Q: The target is an archaeal protein containing a tRNA intron endonuclease catalytic domain.

Target sequence: MRFNLKNGRIFFRDRSLRNSLINEGYSVTGKKDFYLDPLEALYLVRERGAVLVYEGTELPSSELDRILGVDRRKYAVYRDLRKRGYSIGPDLYLRRENVAVKIFSPRDKLDNVKLSDFLAAIVDDDLDCTYFMVKCVDVSGEFNGFDDYFGEGVGEFSDQEKKNLHDDLVKRGCRVKSGLKFGTEFIAYVKRDEVHSRYMVKILRSGMEWIEIAGLARVAHGVKKVLLLALPGPDFLYFSITWFRP

Starting minibinder sequence: MESFSDLFELPLSDREFDRFVRFLEAIEDDDRDEMRKAFSQMSSDLKEWVRSNYGDYLRYIEDLE

Here is the predicted structure of the unmutated complex.
């Protein structure tokens, strides 16, 4: 498998190879000359035995990320998910899951992140990838609002946002208790016959980092709960954060 | 306990993390024997953190000895 680098673009002319690569889910474009994204070419060279030629010289695989301008964290995520059999392109979109992958470092703050439905890829300095599915959720439960007004373990609120969150969860039909033993403001029950709460509920606050959210999601997974990240506002928005083990 | 951020600074193996999770499950279930077992299996660094942050729960299992 041989590709050519010219004028900042990666191309080849073998139609049989084009058809094979498209069948394997690569983003091949063009009609006479067939073009590859730099990210996919890098993967094919490093993992599939491809050769990239520049001005008659075979380029060494160790420098290709720099030469092609491919971000190392982006490549680490693409490689990891592709090797696990996910249908993923250079845009970091999981086609079967219908979700975008967004890359973060452990110390990145959530302050500047517009939360929506996405897969968070947390990539550390060793390029190890950990994944958390972020989904907007509609929180509702079976409890009567009056029954939960006197919820246990919530005492006086020193924090207006904590009070507002409690009141919103109760309004939505949740039974609410203190989440302090789990590192969150609250735990919440949604069904009357649940022995254990469904949710651990954490308020998103300024300065929170992905390392804390990821750790709480791992705790939630371990204790068979779902972590909810609650965004303060006129109405609370809730995002589930679930450990995704590809 | 208002934040787990300093817990996540500890270099915990998956096995150590699992022991901490078992300790939390035991607290929720009010299972003092499992609390004691999970705590005894922790590393020294994790035990120190748990003593600082869960002292009230540890009094129940220490009183049973």
């Amino acid at each position: 498998m041989r590709f050519n680098l010219k004028n900042g673009r990666i191309f080849f002319r073998d139609r049989s190879l084009r058809n094979s690569l498209i069948n394997e889910g690569y983003s091949v474009t063009g009609k006479k000359d067939f073009y590859l994204d730099p990210l996919e070419a890098l993967y094919l060279v490093r993992e599939r035995g491809a050769v990239l030629v520049y001005e008659g010289t075979e380029l060494p695989s160790s420098e290709l990320d720099r030469i092609l301008g491919v971000d190392r964290r982006k490549y680490a995520v693409y490689r990891d998910l592709r090797k696990r059999g996910y249908s993923i392109g250079p845009d970091l979109y999981l086609r079967r899951e219908n979700v975008a992958v967004k890359i973060f470092s452990p110390r990145d703050k959530l302050d500047n992140v517009k939360l929506s439905d996405f897969l968070a890829a947390i990539v550390d300095d060793d390029l190890d990838c950990t994944y958390f599915m972020v989904k907007c959720v509609d929180v509702s439960g079976e409890f009567n609002g009056f029954d939960d007004y006197f919820g246990e373990g919530v005492g006086e609120f020193s924090d207006q946002e904590k009070k507002n969150l409690h009141d919103d969860l109760v309004k939505r039909g949740c039974r609410v208790k203190s989440g302090l033993k789990f590192g969150t403001e609250f735990i919440a029950y949604v069904k009357r016959d649940e022995v254990h709460s469904r949710y651990m509920v954490k308020i998103l606050r300024s300065g929170m980092e992905w390392i804390e959210i990821a750790g709480l999601a791992r705790v939630a997974h371990g204790v068979k709960k779902v972590l909810l990240l609650a965004l303060p506002g006129p109405d609370f928005l809730y995002f589930s954060i679930t450990w995704f083990r590809p | 306990m208002e934040s787990f951020s300093d817990l996540f600074e500890l270099p915990l193996s998956d096995r150590e993390f699992d022991r901490f999770v078992r300790f939390l499950e035991a607290i929720e279930d009010d299972d003092r024997d499992e609390m004691r077992k999970a705590f005894s299996q922790m590393s020294s660094d994790l035990k120190e953190w748990v003593r600082s942050n869960y002292g009230d729960y540890l009094r129940y299992i220490e009183d049973l000895e």

A: All structures here are predicted, and every effect on binding is judged from those models rather than measured.

Q: The first variant changes the binder's L to M at position 10, in helix 1, and R to P at position 32, in helix 3. Neither original residue keeps a steady hold on the target. What happens?

A: The modelled interface improves, and both mutations are carried forward. M10 and P32 also lack lasting contact with the target, so the contacts don't explain the gain.

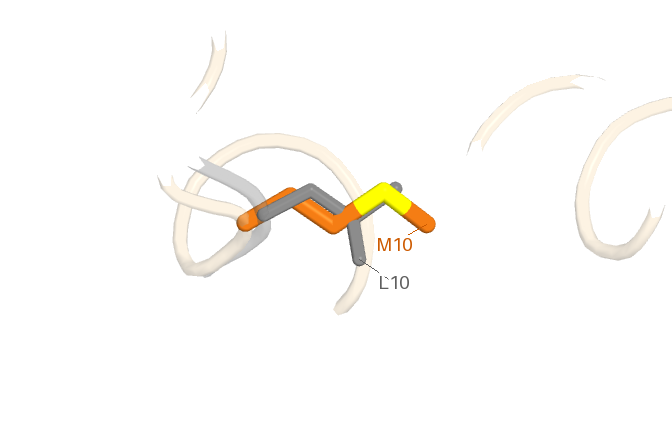
L to M at position 10, with no target residue near enough to draw; close-ups show the old side chain in gray, the new one in orange and target residues in blue. Dashes in these pictures mark polar contacts in a single prediction; the text counts only contacts that most of the models share.

Q: Next come M to L at position 1, D to G at position 14 and D to G at position 29. M1 grazes the target's L180. In helix 2, D14 forms a salt bridge with the target's R218, and D29 a hydrogen bond with its H196.

A: This variant scores far below the best design so far and is dropped. None of the new residues engages the target. Losing the polar links probably hurts, and glycine can loosen a helix, but the mutations' shares can't be separated.

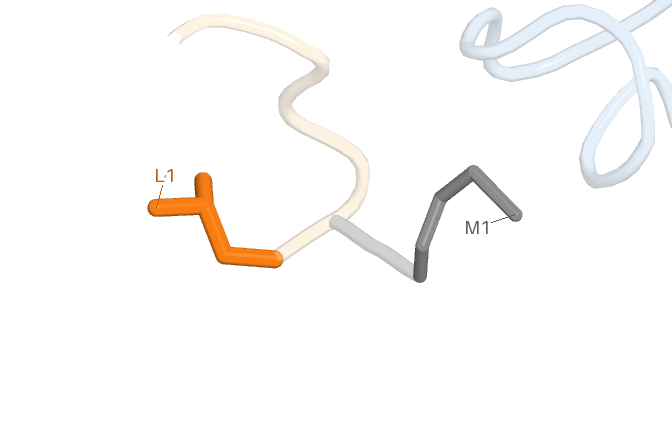
M to L at position 1, with the old binder laid onto the new pose and no target residue close enough to draw.

Q: What about E to F at position 25? This helix 2 glutamate pairs with the target's K224.

A: The mutation is predicted to be very harmful, so E25 stays. The binder can no longer be placed on the target with confidence. Perhaps a rigid aromatic ring fits badly where a flexible side chain lay.

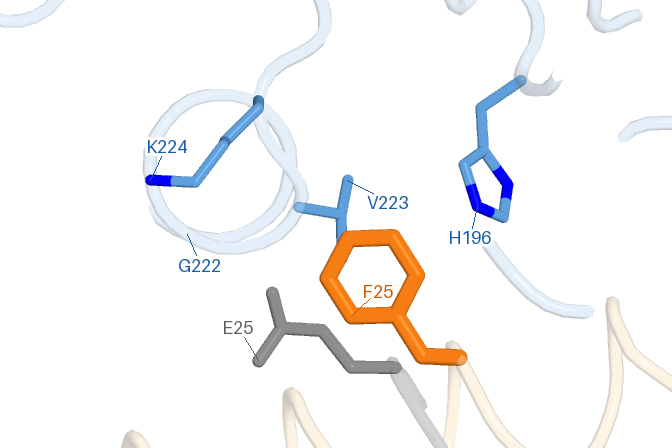
E to F at position 25, with target residues H196, G222, V223 and K224.

Q: Suppose we combine F to D at position 4 with L to G at position 24. F4, in the opening loop, rests against the target's F182 and G183, and L24, in helix 2, also meets F182.

A: The modelled interface deteriorates sharply, and neither mutation is kept. No reliable binding position emerges. Both changes remove hydrophobic cover from the target's F182, a likely cause, though either could be responsible.

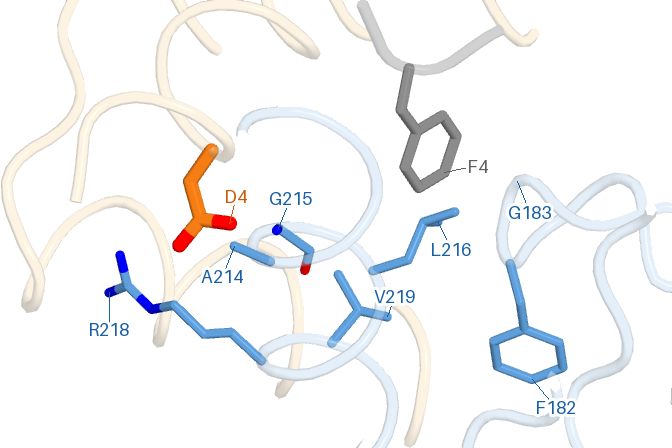
F to D at position 4, laid onto the earlier design's pose, with target residues including F182, G183, L216 and V219.

Q: Another variant has F to I at position 8, E to L at position 9 and E to V at position 25. In helix 1, F8 lies across the target's E212, G215, L216 and V219, while E9 bridges to its R107. E25 pairs with the target's K224.

A: It scores below the best design so far and is set aside. I8 and L9 both settle against the target's I211, and V25 against its V223. These hydrophobic contacts apparently don't repay the lost salt bridges and the ring's broad coverage.

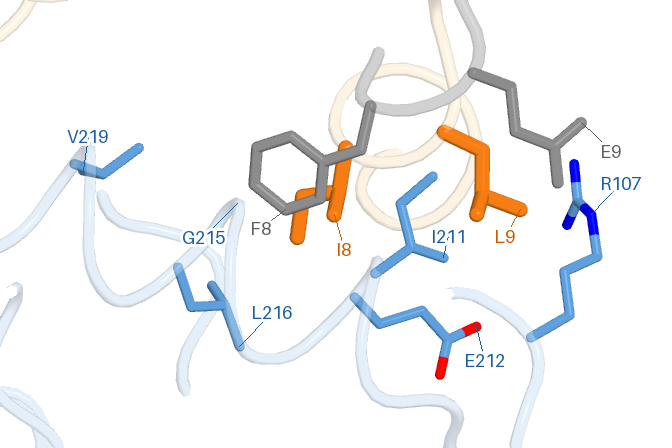
F to I at position 8 and E to L at position 9, with target residues including R107, I211, G215 and V219.

Q: How does V to T at position 21 fare? This helix 2 valine sits against the target's G222.

A: It is predicted to be helpful and joins the best design so far. T21 still meets G222, and the binder's L24 now also reaches the target's V223. Threonine has nearly valine's shape, with a hydroxyl replacing a methyl, so it may let the helix settle a little differently.

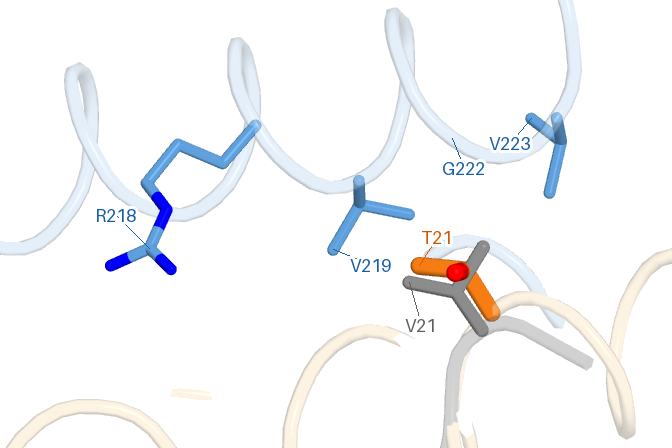
V to T at position 21, with target residues R218, V219, G222 and V223.

Q: And E to M at position 25, where the glutamate is still paired with the target's K224?

A: The mutation is predicted to be harmless, but with no clear gain it isn't adopted. M25 lies along the target's V223 and K224. Its flexible, nonpolar chain seems to make up for the salt bridge, which suggests that phenylalanine's problem here is shape rather than lost charge.

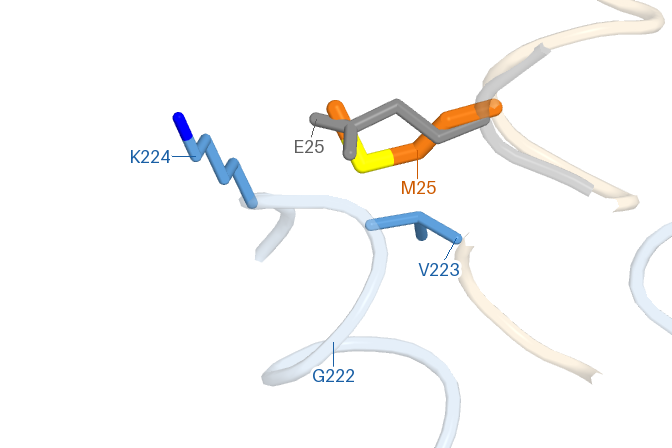
E to M at position 25, with target residues G222, V223 and K224.

Q: Now take F to M at position 8, D to Q at position 14 and Y to W at position 54. F8 covers the target's E212, G215, L216 and V219, and D14 pairs with its R218. Y54, in helix 4, leans on the target's K181 and hydrogen-bonds to its backbone.

A: The modelled interface deteriorates greatly, and the variant is discarded. M8 shifts to the target's I211, G215 and R218, Q14 only brushes R218 and W243, and W54 meets K181 without the hydrogen bond. The binder's L24 also loses the target's V223, and its E28 loses H196. Several weakened anchors may add up.

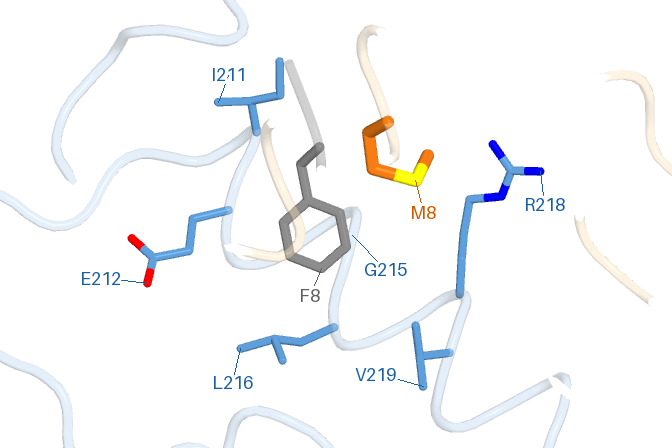
F to M at position 8, with target residues I211, E212, G215, L216, R218 and V219.

Q: What does F to D at position 4 do alone? The ring there lies against the target's F182 and G183.

A: It scores far below the best design so far, and F4 is retained. Again the complex has no trustworthy arrangement, so this mutation does severe damage even with L24 intact. A short, charged aspartate is probably a poor match for a surface that suits a hydrophobic ring.

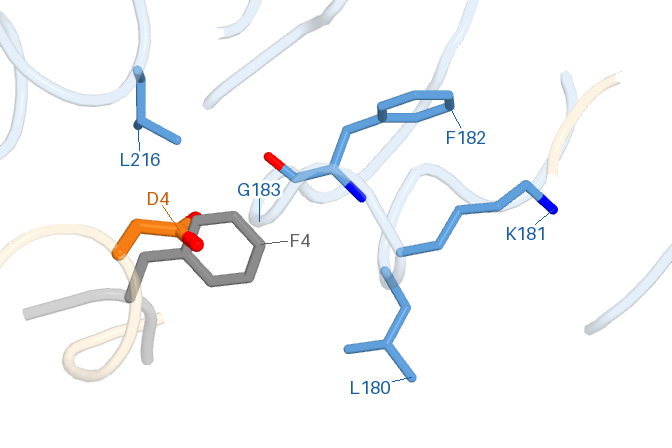
F to D at position 4, with target residues L180, K181, F182, G183 and L216.

Q: Consider E to G at position 34, Y to E at position 57 and D to A at position 63. E34 in helix 3 and D63 in helix 4 have no regular target partner. Y57, in helix 4, just skims the target's K181.

A: This variant scores above the best design so far and takes its place. E57 forms a salt bridge with K181, while G34 and A63 remain out of contact. The new charge pair is a plausible reason, though it isn't isolated. The gain comes despite the binder's R22 now lying near the target's K224, another positive charge.

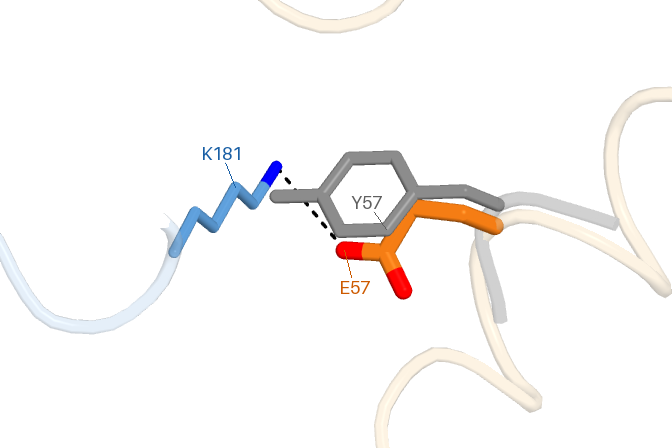
Y to E at position 57, with target residue K181.

Q: Then come S to L at position 5, P to K at position 11, E to M at position 25 and E to Q at position 65. S5, in helix 1, lightly touches the target's E212, and E25 contacts its V223 and pairs with K224. The loop residues P11 and E65 have no stable target contacts.

A: The modelled interface improves, and all four are kept. L5 grazes the target's R107 and I211, M25 rests on its V223, and K11 and Q65 stay uninvolved. The binder's R22 is no longer close to the target's K224, which may ease repulsion. Since M25 alone made little difference earlier, the gain may come from the other mutations or the combination.

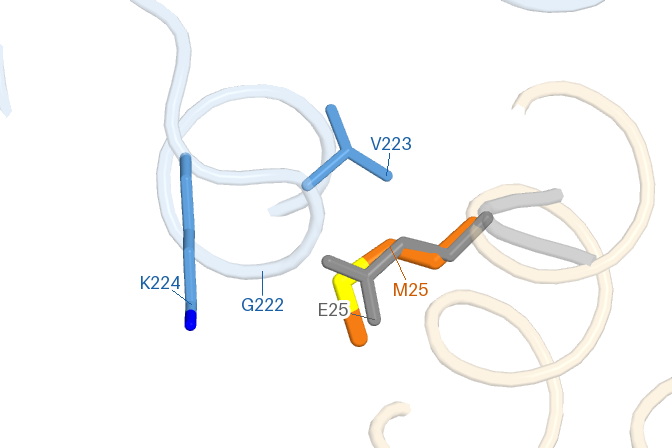
E to M at position 25, with target residues G222, V223 and K224.

Q: What follows from F to I at position 8, F to W at position 17 and D to S at position 29? F8 spans the target's E212, G215, L216 and V219. In helix 2, F17 presses against the target's R218 and V219, and D29 hydrogen-bonds to its H196.

A: The set is predicted to be strongly harmful and is left behind. I8 reaches only the target's I211 and G215, W17 keeps the old ring's partners, and S29 hardly reaches H196. Reduced coverage and the lost hydrogen bond are likely causes, though the larger tryptophan could contribute.

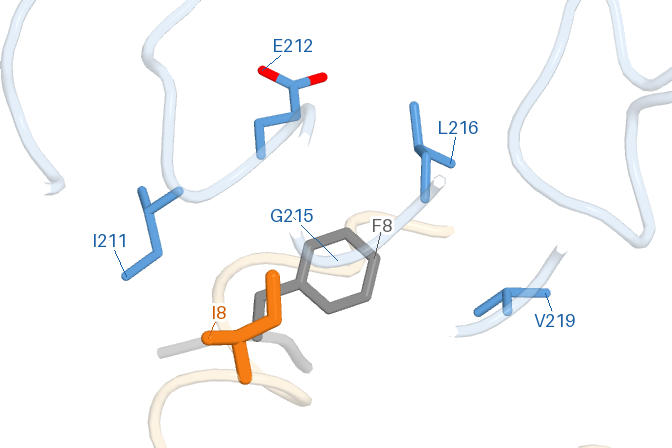
F to I at position 8, with target residues I211, E212, G215, L216 and V219.

Q: How about E to H at position 9, E to L at position 28 and E to W at position 57? These glutamates pair with the target's R107, K225 and K181, respectively. E28, in helix 2, also lies against the target's F182 and H196.

A: The result scores below the best design so far, so the glutamates remain. H9 touches the target's R107 and I211, L28 meets its F182 and V223, and W57 finds no steady partner. The salt bridges vanish, and the binder's L24 loses F182. These basic target residues seem to prefer acidic partners.

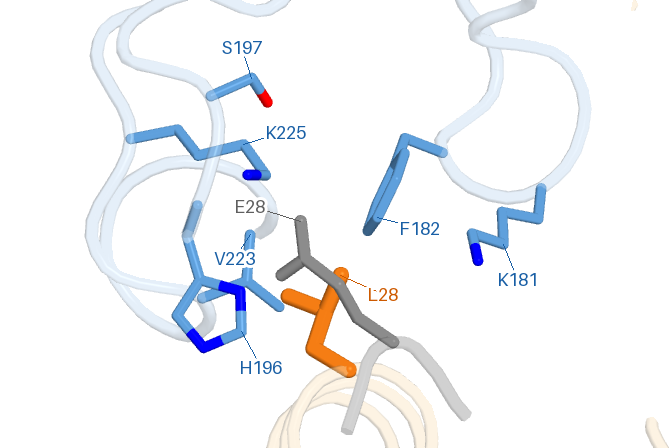
E to L at position 28, with target residues including F182, H196, V223 and K225.

Q: Take L to R at position 5, F to V at position 8, T to I at position 21 and E to F at position 28. On the target, L5 brushes R107 and I211, F8 covers E212, G215, L216 and V219, and T21 meets G222. E28 touches F182 and H196 and pairs with K225.

A: The modelled interface deteriorates severely, and nothing is carried forward. R5 bridges to the target's E209 but sits against its like-charged R107. V8 touches only I211, I21 spreads over V219, G222 and V223, and F28 meets F182 and I187 with no salt bridge. The binder's F4 shifts toward target residues that F8 used to cover. Repulsion and rearranged packing could both be at work.

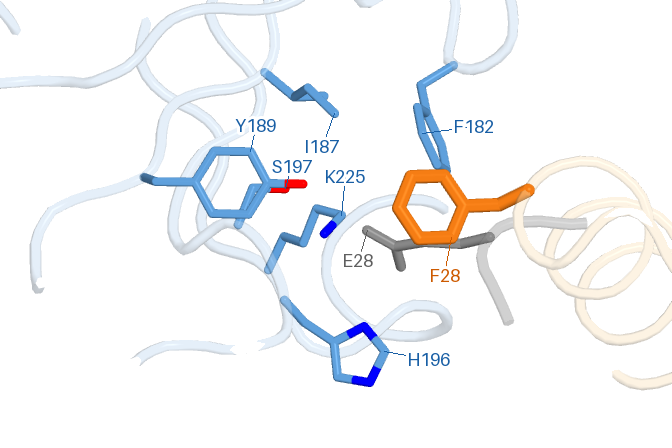
E to F at position 28, with target residues including F182, I187, H196 and K225.

Q: What of E to R at position 48, a helix 4 site with no sustained target contact?

A: The modelled interface is essentially unchanged, and E48 stays. R48 doesn't engage the target either, which probably explains why reversing the charge matters so little.

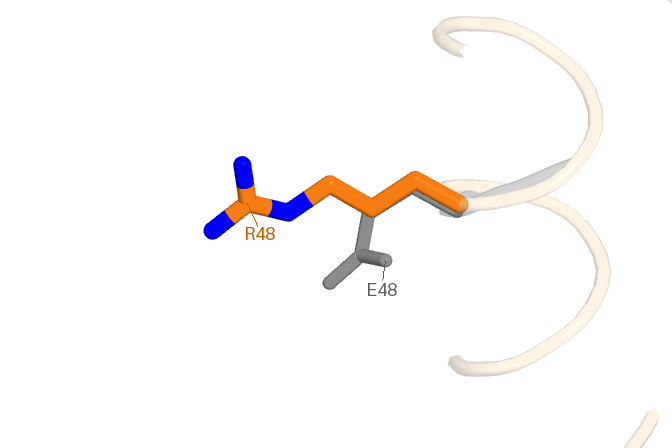
E to R at position 48, with no target residue close enough to draw.

Q: And Y to W at position 54 alone? The tyrosine rests on the target's K181 and hydrogen-bonds to its backbone.

A: That is predicted to be harmful, so Y54 is kept. W54 still lies against K181, but the hydrogen bond is gone. Tyrosine's hydroxyl likely supplies a link that tryptophan isn't shaped to make.

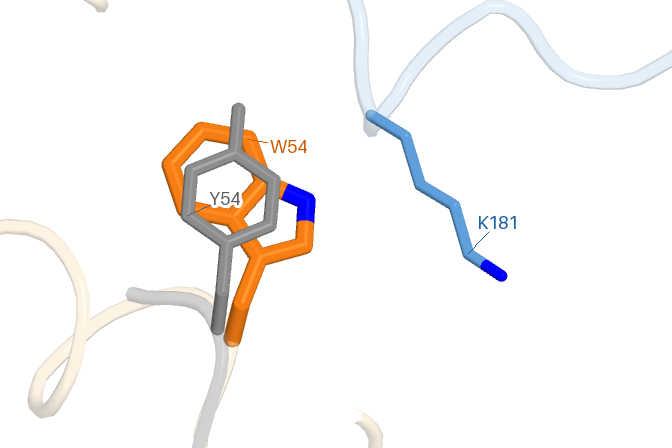
Y to W at position 54, with target residue K181.

Q: Which design is best overall?

A: The one completed by the mutations at positions 5, 11, 25 and 65, which also carries M10, T21, P32, G34, E57 and A63. It scores far above the starting design, and its interface is predicted with confidence.

Final sequence: MESFLDLFEMKLSDREFDRFTRFLMAIEDDDPDGMRKAFSQMSSDLKEWVRSNYGDELRYIEALQ

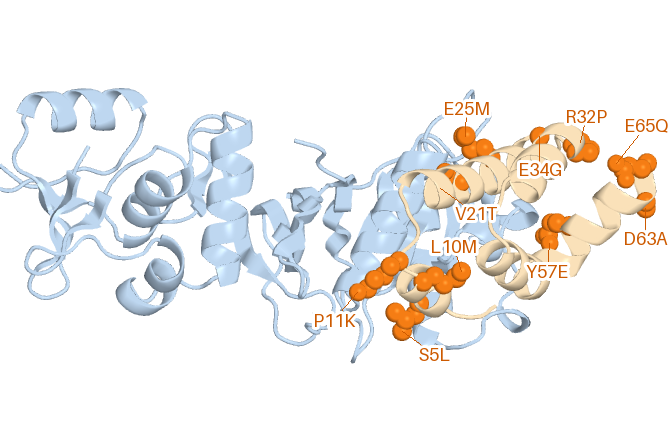
The whole final complex, with the target pale blue, the binder pale orange and side chains that differ from the start as orange spheres.

Q: What does this target want from a binder?

A: The predictions favor a hydrophobic center: the binder's F4 and L24 against the target's F182, F8 across G215, L216 and V219, and F17 against R218 and V219. Threonine suits position 21, facing the target's G222, and position 25 accepts flexible glutamate or methionine beside its V223.

Around that center, they favor acidic residues, with the binder's E9, D14, E28 and E57 pairing with the target's R107, R218, K225 and K181, respectively, and D29 bonding to its H196. Tyrosine at position 54 adds a hydrogen bond to the backbone of the target's K181.

Single mutations argue against aspartate at position 4, phenylalanine at 25 and tryptophan at 54. Replacing F8 with an aliphatic residue, or removing the acids at 9, 14, 28, 29 or 57, also looks unfavorable, though that evidence comes only from combined mutations.